# Fitting a nanobody to a bacterial RidA family protein

This site asks a binder to handle charge and grease side by side. One helix carries a glutamate and an arginine about a turn apart, so a charged group drawn to one may be repelled by the other. Beside them lie small, nonpolar residues and a loop with exposed backbone, where shape and hydrogen bonding come into play.

The target is a bacterial RidA family protein: MSHHLEYVHGAGDDPRYNMPYTPAIKVHSGKLVYLAGVTAAPIYHSHPHVPAEFDGIPTDPGAQAELTMRNLRNVLRAAGGDLDDVVELTRFIVDLDKNQDAINAVMARHLGTHRPASTSVEVVRLATDPRLVLELAAVAAVPA

The starting binder is a 112-residue nanobody (VHH): EVQLVESGGGLVQAGGSLRLSCVASGITIENQVMAWYRQPPGNERDWVATIDGDYTLLADSVKGRFTVSRDNAKNTLYLQMNSLEPEDTATYYCWDYDNVIWGQGTLVTVSS

Predicted complex (target, then binder):
């Protein structure tokens, strides 16, 4: 666990419950990094969009989550950090009831024991390509 | 130049097995996210399997029958297909996520 971050629980955590997020994270030091939204689409792609560049987006939500987490980790590493430095995640999920279990399993594997503060909402569609079912907005605090 | 070349397709009886290969040149696949897709005749391209490092994920329709793997020394991606069914008939494509590169495809025909 990153020592520059402190998990904050209300009246203390309750081990009866599996909590995939922490209610709050206190940042003691480091530099804030605000990430653009990350999906299963390649991070760099043409603008205006060229549809063929998105043909390899898998329809499977687990496969999309794998690509999304790989892209997230790559951006964090370019900023000098890693997934353990993520403070806050917002998850935008298409067809939440159908897709969330596969997404949750993949994200849990990548995050290990780290529990960013997190919000999840269902959305009608995501902007880059209609196949996308997951987008992550993230804030990290990277140690100096 | 980056190239992906699939091989190993052919005609096989239902219940049989095939192993597809995808040989990469111009890149080292060890650090890439690699995938297999298939396109049944007259249909859209469907995702089959993904490999990222040692992590693999398979489509529900092929779980328990197909395995994806790679041999980094040979720079080759594999798809082992067992217990083949007529519904598995398709052109199979290798895909490199990071370079956005498709192979040419290899045809698998499963006869009843």

All structures and binding outcomes here come from computation, and none from experiment. Residues are numbered sequentially along each chain, without an antibody numbering scheme.

At the start, the binder's CDR1 and CDR3 meet the target's L67 and R70, while CDR2 lies against target G62, A63, E66 and R109. Binder framework residues Y37, W47 and W102 mainly cover the target loop from D55 to D60. Every substitution is in the binder, and each trial is compared with the baseline, the best design up to that point.

## Trial 1: V33->A and L57->F

V33 in CDR1 packs against the target's L67 and R70, and L57 in CDR2 rests on its G62 and A63. With both replaced, predicted affinity is much higher, and the pair enters the baseline.

A33 keeps only the R70 contact, while F57 extends its reach to target E66 and V106. Elsewhere, binder D52 comes to pack on E66 as Y55 leaves it, and binder V100 meets target P42. Glycine and alanine leave room on a helix face that a flat ring could plausibly fill, but this trial cannot divide the credit between the substitutions.

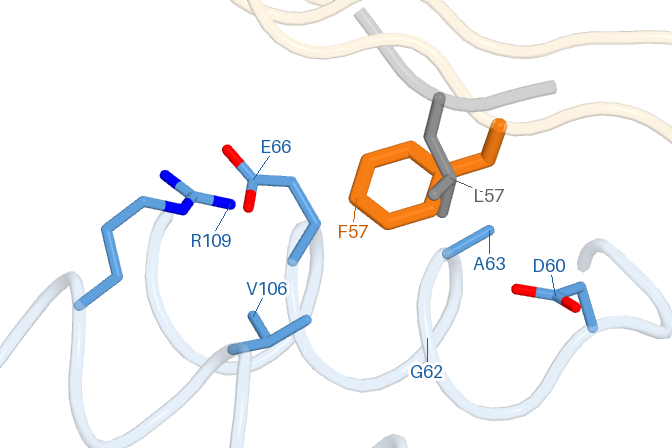
L57->F near target G62, A63, E66 and V106, with the old side chain in gray, the new one in orange and target residues in blue. Only one of the repeated predictions is pictured each time, with dashes for its possible hydrogen bonds; the discussion ignores those that don't recur across predictions.

## Trial 2: Y55->W and Y97->R

Y55 in CDR2 leans on target R109. Y97 in CDR3 hydrogen-bonds to target N71 and the backbone of A40 and A41, and packs on A40, L67 and N71. The variant ranks far worse.

It cannot be placed reliably on the target, so its contacts are unknown. Tryptophan may be too bulky, or arginine may be unwelcome near the target's positive R70.

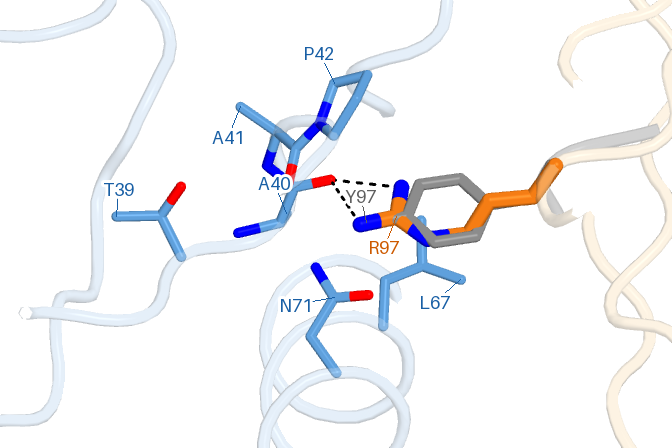
Y97->R beside target A40, A41, P42, L67 and N71.

## Trial 3: W95->T and D98->W

Both positions are in CDR3, where W95 covers target G56 and D98 forms a salt bridge with target R70. The result is a large predicted loss.

No dependable binding mode emerges. The pair removes a broad ring from the loop and a countercharge from the arginine, and either could be responsible.

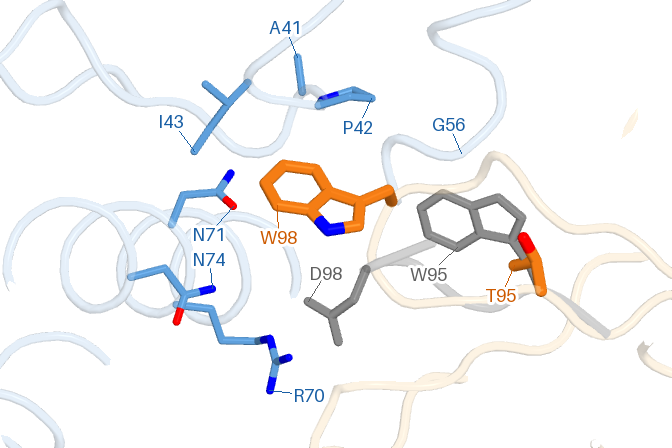
W95->T and D98->W laid onto the baseline's pose, near target G56, R70, N71 and N74.

## Trial 4: D52->E and Y55->F

In the baseline, D52 of CDR2 packs on target E66 and R70, forming a salt bridge with the arginine while sitting close to the like-charged glutamate. Y55 touches target R109. Predicted affinity is lower after these substitutions.

E52 and F55 keep the same partners, so the contacts do not explain the drop. The extra methylene and the missing hydroxyl both remain suspects.

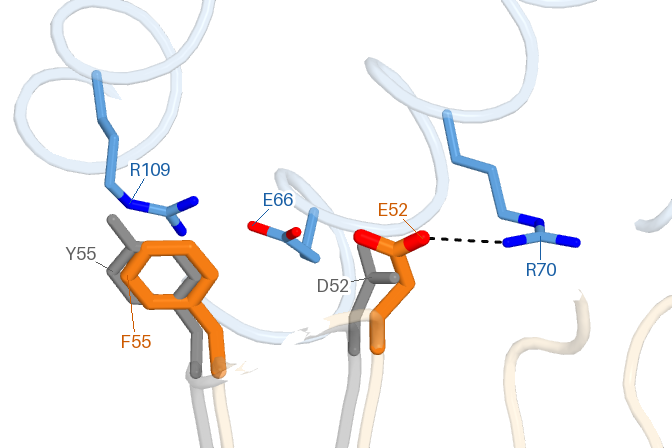
D52->E and Y55->F with target E66, R70 and R109.

## Trial 5: Y55->Q and W95->S

Polar side chains replace the binder rings that lie on target R109 and G56, respectively. This is predicted to destabilize the complex severely.

The model finds no convincing placement. Both variants that shrink W95 have fared badly, which suggests that its ring matters, though each carries a second substitution.

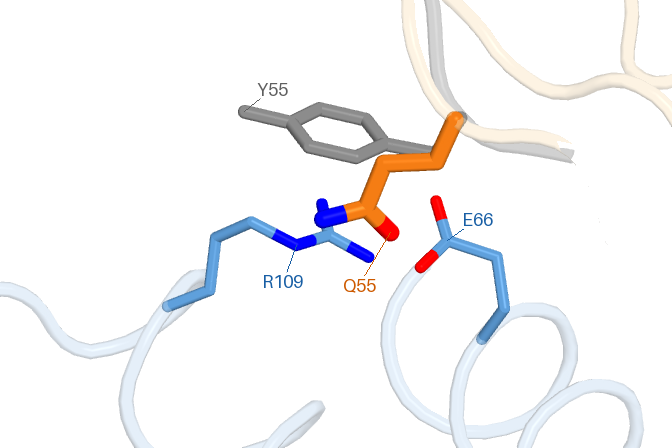
Y55->Q laid onto the baseline's pose, beside target E66 and R109.

## Trial 6: D52->E and Y55->I

D52, between target E66 and R70, is lengthened again, while Y55 on target R109 becomes a branched aliphatic residue. The design ranks worse than the baseline.

I55 still packs on R109, and E52 retains both the salt bridge and the like-charged neighbor. A similar loss with two quite different residues at position 55 casts suspicion on the shared glutamate.

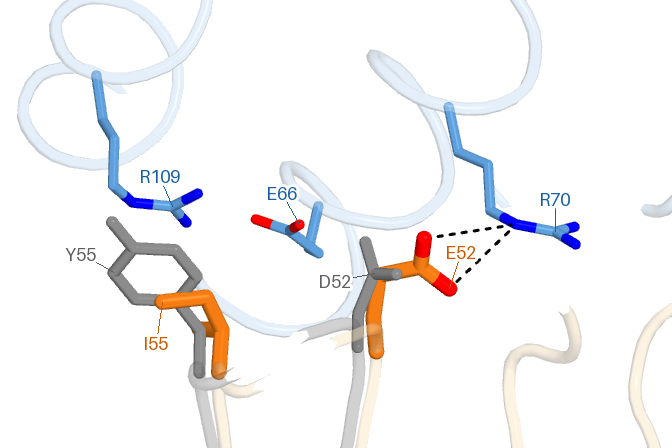
D52->E and Y55->I with target E66, R70 and R109.

## Trial 7: F57->Q

F57 lies across target G62, A63, E66 and V106. Putting glutamine in its place brings a large predicted loss.

Q57 hydrogen-bonds to target D60 and the backbone of A63 and still touches G62, but it gives up E66 and V106. Binder Y55 returns to E66. The new hydrogen bonds probably do little more than replace bonds to water, which would be poor payment for the ring's lost packing.

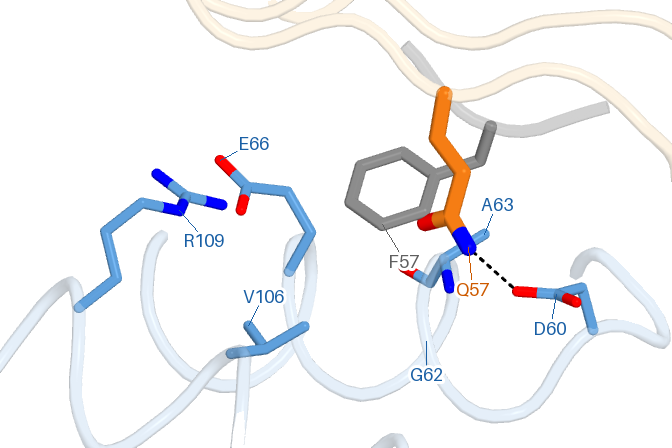
F57->Q among target D60, G62, A63, E66 and V106.

## Trial 8: D52->Q and F57->L

D52 supplies a salt bridge to target R70, and F57 covers the target patch from G62 to V106. Predicted affinity is far lower with both changed.

The variant's position on the target is too uncertain to read contacts from. Losing the charge and the ring together may leave CDR2 with little to hold it in place.

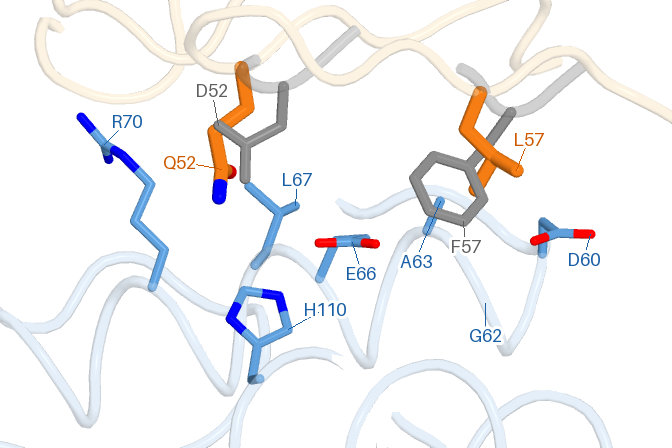
D52->Q and F57->L near target G62, A63, E66, L67 and R70.

## Trial 9: D52->E

The aspartate that sits against target E66 and R70 is now changed alone. The substitution is predicted to destabilize the complex.

E52 has the same contacts and charge, so length is the likely issue: a longer, more flexible side chain may have more trouble engaging R70 while avoiding E66. This substitution could account for the losses in trials 4 and 6, leaving F55 and I55 unjudged.

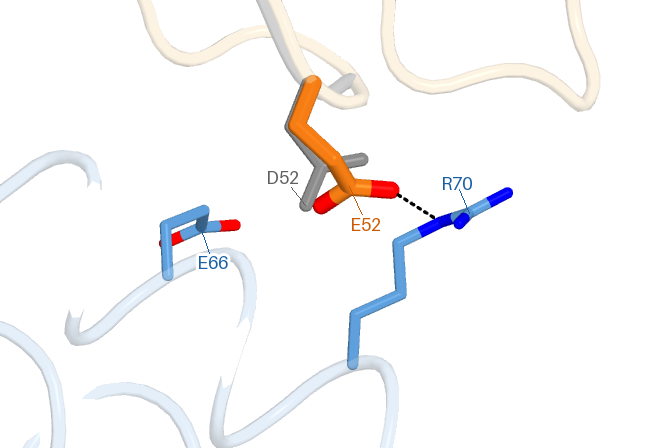
D52->E beside target E66 and R70.

## Trial 10: N31->E

N31 in CDR1 hydrogen-bonds to target R70 through its backbone. With glutamate here, predicted affinity is essentially unchanged, and the baseline keeps N31.

E31 makes the same bond and adds no salt bridge. That fits a contact made by the main chain, which other side chains can preserve.

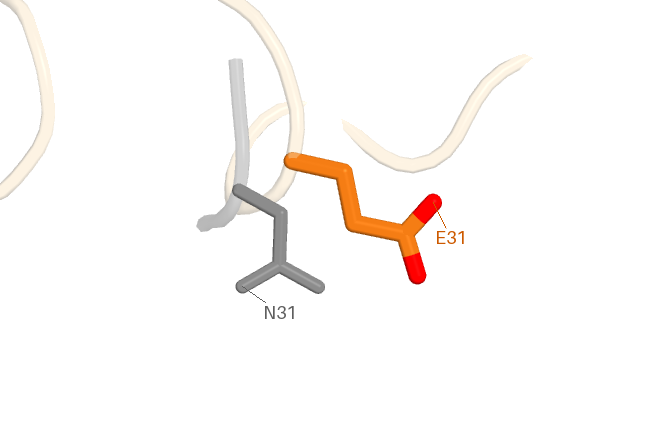
N31->E, with no target residue near enough to be drawn.

## Trial 11: N31->D and Y97->N

N31 has its backbone bond to target R70, while Y97 packs on target A40, L67 and N71 and hydrogen-bonds to A40, A41 and N71. The pair gives a predicted gain, and both substitutions join the baseline.

D31 preserves the backbone bond, and N97 keeps only the packing on L67. The contacts alone do not explain an improvement. The tyrosine may have been an awkward fit despite its hydrogen bonds, or aspartate may suit the surroundings of R70 in a way glutamate does not. Neither substitution is tested alone.

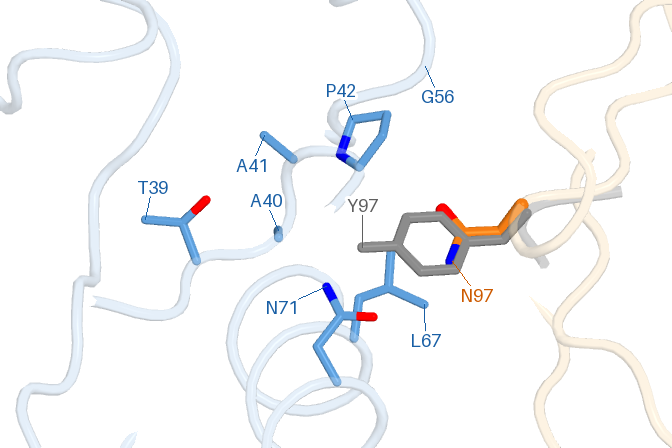
Y97->N near target A40, A41, P42, L67 and N71.

## Trial 12: Q32->F and Y55->R

Q32 in CDR1 only grazes target R70, and Y55 packs on target R109. This combination ranks far worse.

The computation yields no trustworthy arrangement of the two proteins. An arginine next to R109 could be repelled, although the added bulk at position 32 may equally be at fault.

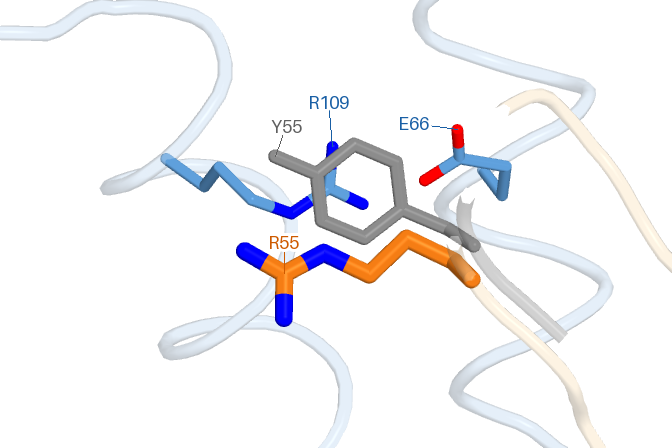
Y55->R beside target E66 and R109.

## Trial 13: F57->L and D98->G

F57 spans target G62, A63, E66 and V106, and D98 pairs with target R70. Predicted affinity ends up much lower.

L57 reaches only G62 and A63, G98 makes no lasting contact, and binder Y55 again touches E66. Reduced packing and the missing salt bridge are both plausible causes, and glycine may also loosen CDR3.

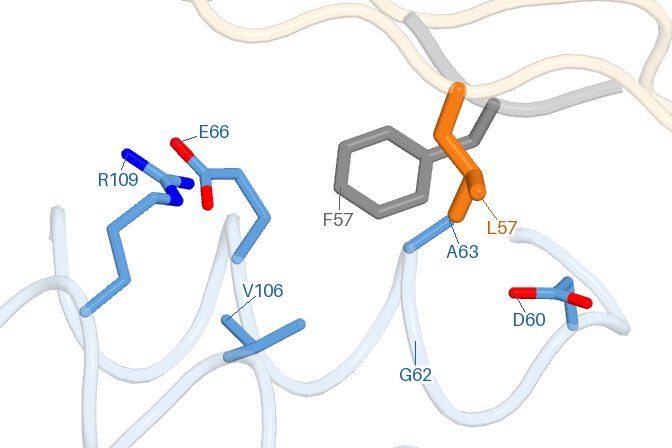
F57->L near target G62, A63, E66 and V106.

## Trial 14: Y55->V

Y55, whose partner is target R109, is changed on its own. The substitution is predicted to stabilize the complex, and V55 is carried into the baseline.

Valine still packs on R109, so that contact does not require a ring. A compact side chain may fit beside the arginine more easily. Every other replacement here came with a second substitution, so a general preference for small residues remains a guess.

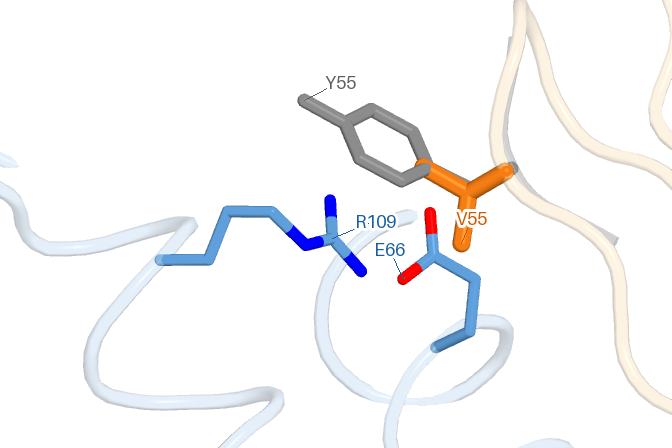
Y55->V beside target E66 and R109.

## Trial 15: F57->L

This time the ring on target G62, A63, E66 and V106 reverts to leucine with no accompanying change. The predicted loss is large.

L57 touches A63 and E66 but misses G62 and V106. Nonpolar character alone appears insufficient without the ring's breadth. The result supports a major role for F57 in trial 1, and means that trials 8 and 13 say little about D52 or D98.

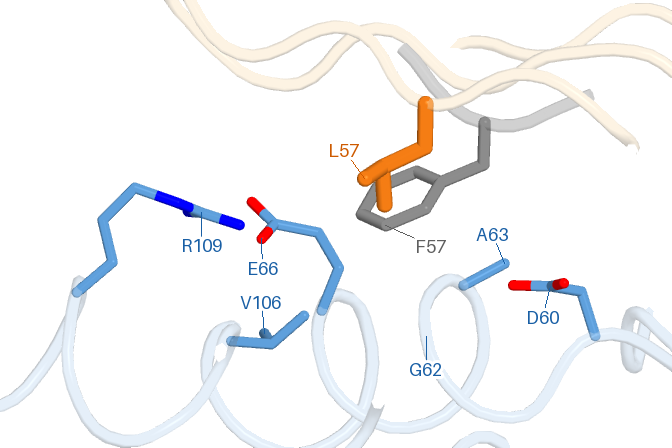
F57->L with target G62, A63, E66 and V106.

## Trial 16: D31->V and T50->V

D31 bonds to target R70 through its backbone, and T50 in CDR2 lightly brushes target P58 and A63. With two valines, the design ranks worse.

V31 keeps the backbone bond and V50 packs on P58 and A63, but binder D52 stops packing on R70. That shift, or the removal of a negative charge near R70, may outweigh the added nonpolar contact.

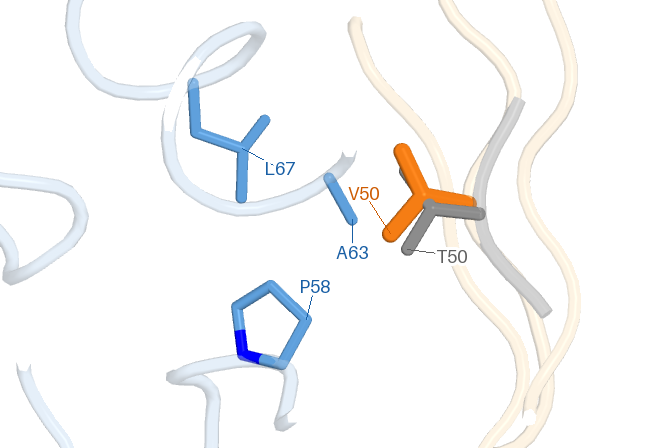
T50->V near target P58, A63 and L67.

## Trial 17: D52->E

D52 still lies against target E66 and R70, now in a baseline containing D31, V55 and N97. Predicted affinity is again lower with glutamate.

Once more the contacts are unchanged. Seeing the same result in two backgrounds suggests that the preference for the shorter acid is local to this position.

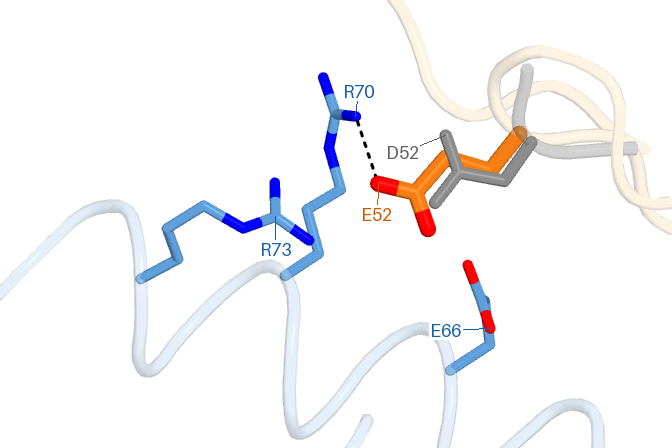
D52->E with target E66, R70 and R73.

## Trial 18: F57->M

Flexible methionine replaces the ring that covers target G62, A63, E66 and V106. The variant ranks far worse.

M57 keeps G62, A63 and E66 but not V106, and binder D52 loses its packing on target R70. Like leucine and glutamine, methionine misses V106, which suggests that the ring's reach and rigid face are what suit this patch.

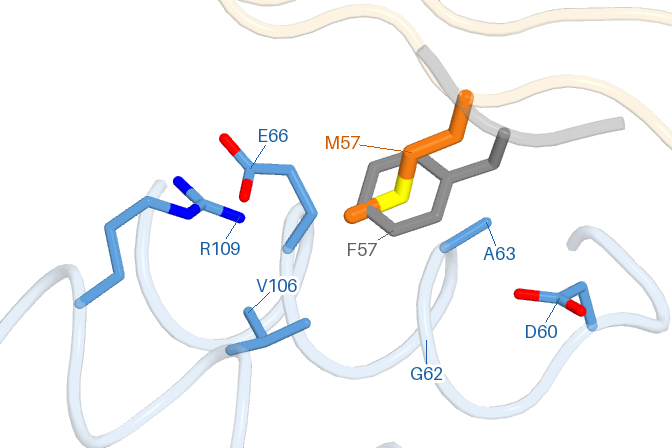
F57->M among target G62, A63, E66 and V106.

## The resulting design

The best design is the baseline from trial 14, carrying N31->D, V33->A, Y55->V, L57->F and Y97->N. It ranks far better than the start, and its interface is predicted with confidence.

Its sequence is: EVQLVESGGGLVQAGGSLRLSCVASGITIEDQAMAWYRQPPGNERDWVATIDGDVTFLADSVKGRFTVSRDNAKNTLYLQMNSLEPEDTATYYCWDNDNVIWGQGTLVTVSS

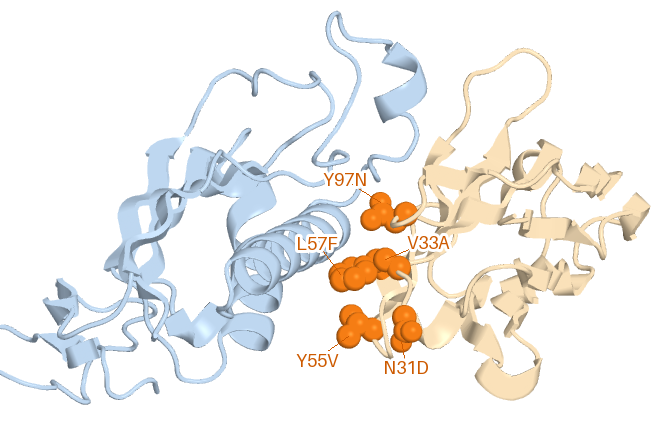
The final complex, with the target in pale blue, the binder in pale orange and side chains that differ from the start as orange spheres.

## What this target wants from a binder

The predictions most clearly favor phenylalanine at binder position 57, spanning target G62, A63, E66 and V106. Leucine, methionine and glutamine each bring a large predicted loss, and other aromatic residues are untested.

Around target R70, they favor a short acid at binder position 52, where aspartate outranks glutamate. Binder D98 adds another salt bridge and position 31 a backbone hydrogen bond, though the value of D98 is never isolated. Against target R109, valine at binder position 55 is favored over tyrosine. Binder A33 on target R70 and N97 on target L67 belong to the best design, but each arrived as half of a pair.

The target loop from D55 to D60 is covered by binder Y37, W47, W95 and W102. These rings are sensible to keep, although only W95 was varied, and never alone.

The predictions argue against trading the ring at position 57 for hydrogen bonds or a slimmer chain, and against lengthening the acid at 52. More tentatively, they discourage shrinking W95 or placing binder arginines near the target's own. Added contacts are an unreliable guide here, since the new bonds of Q57 accompany a predicted loss, while giving up those of Y97 accompanies a predicted gain.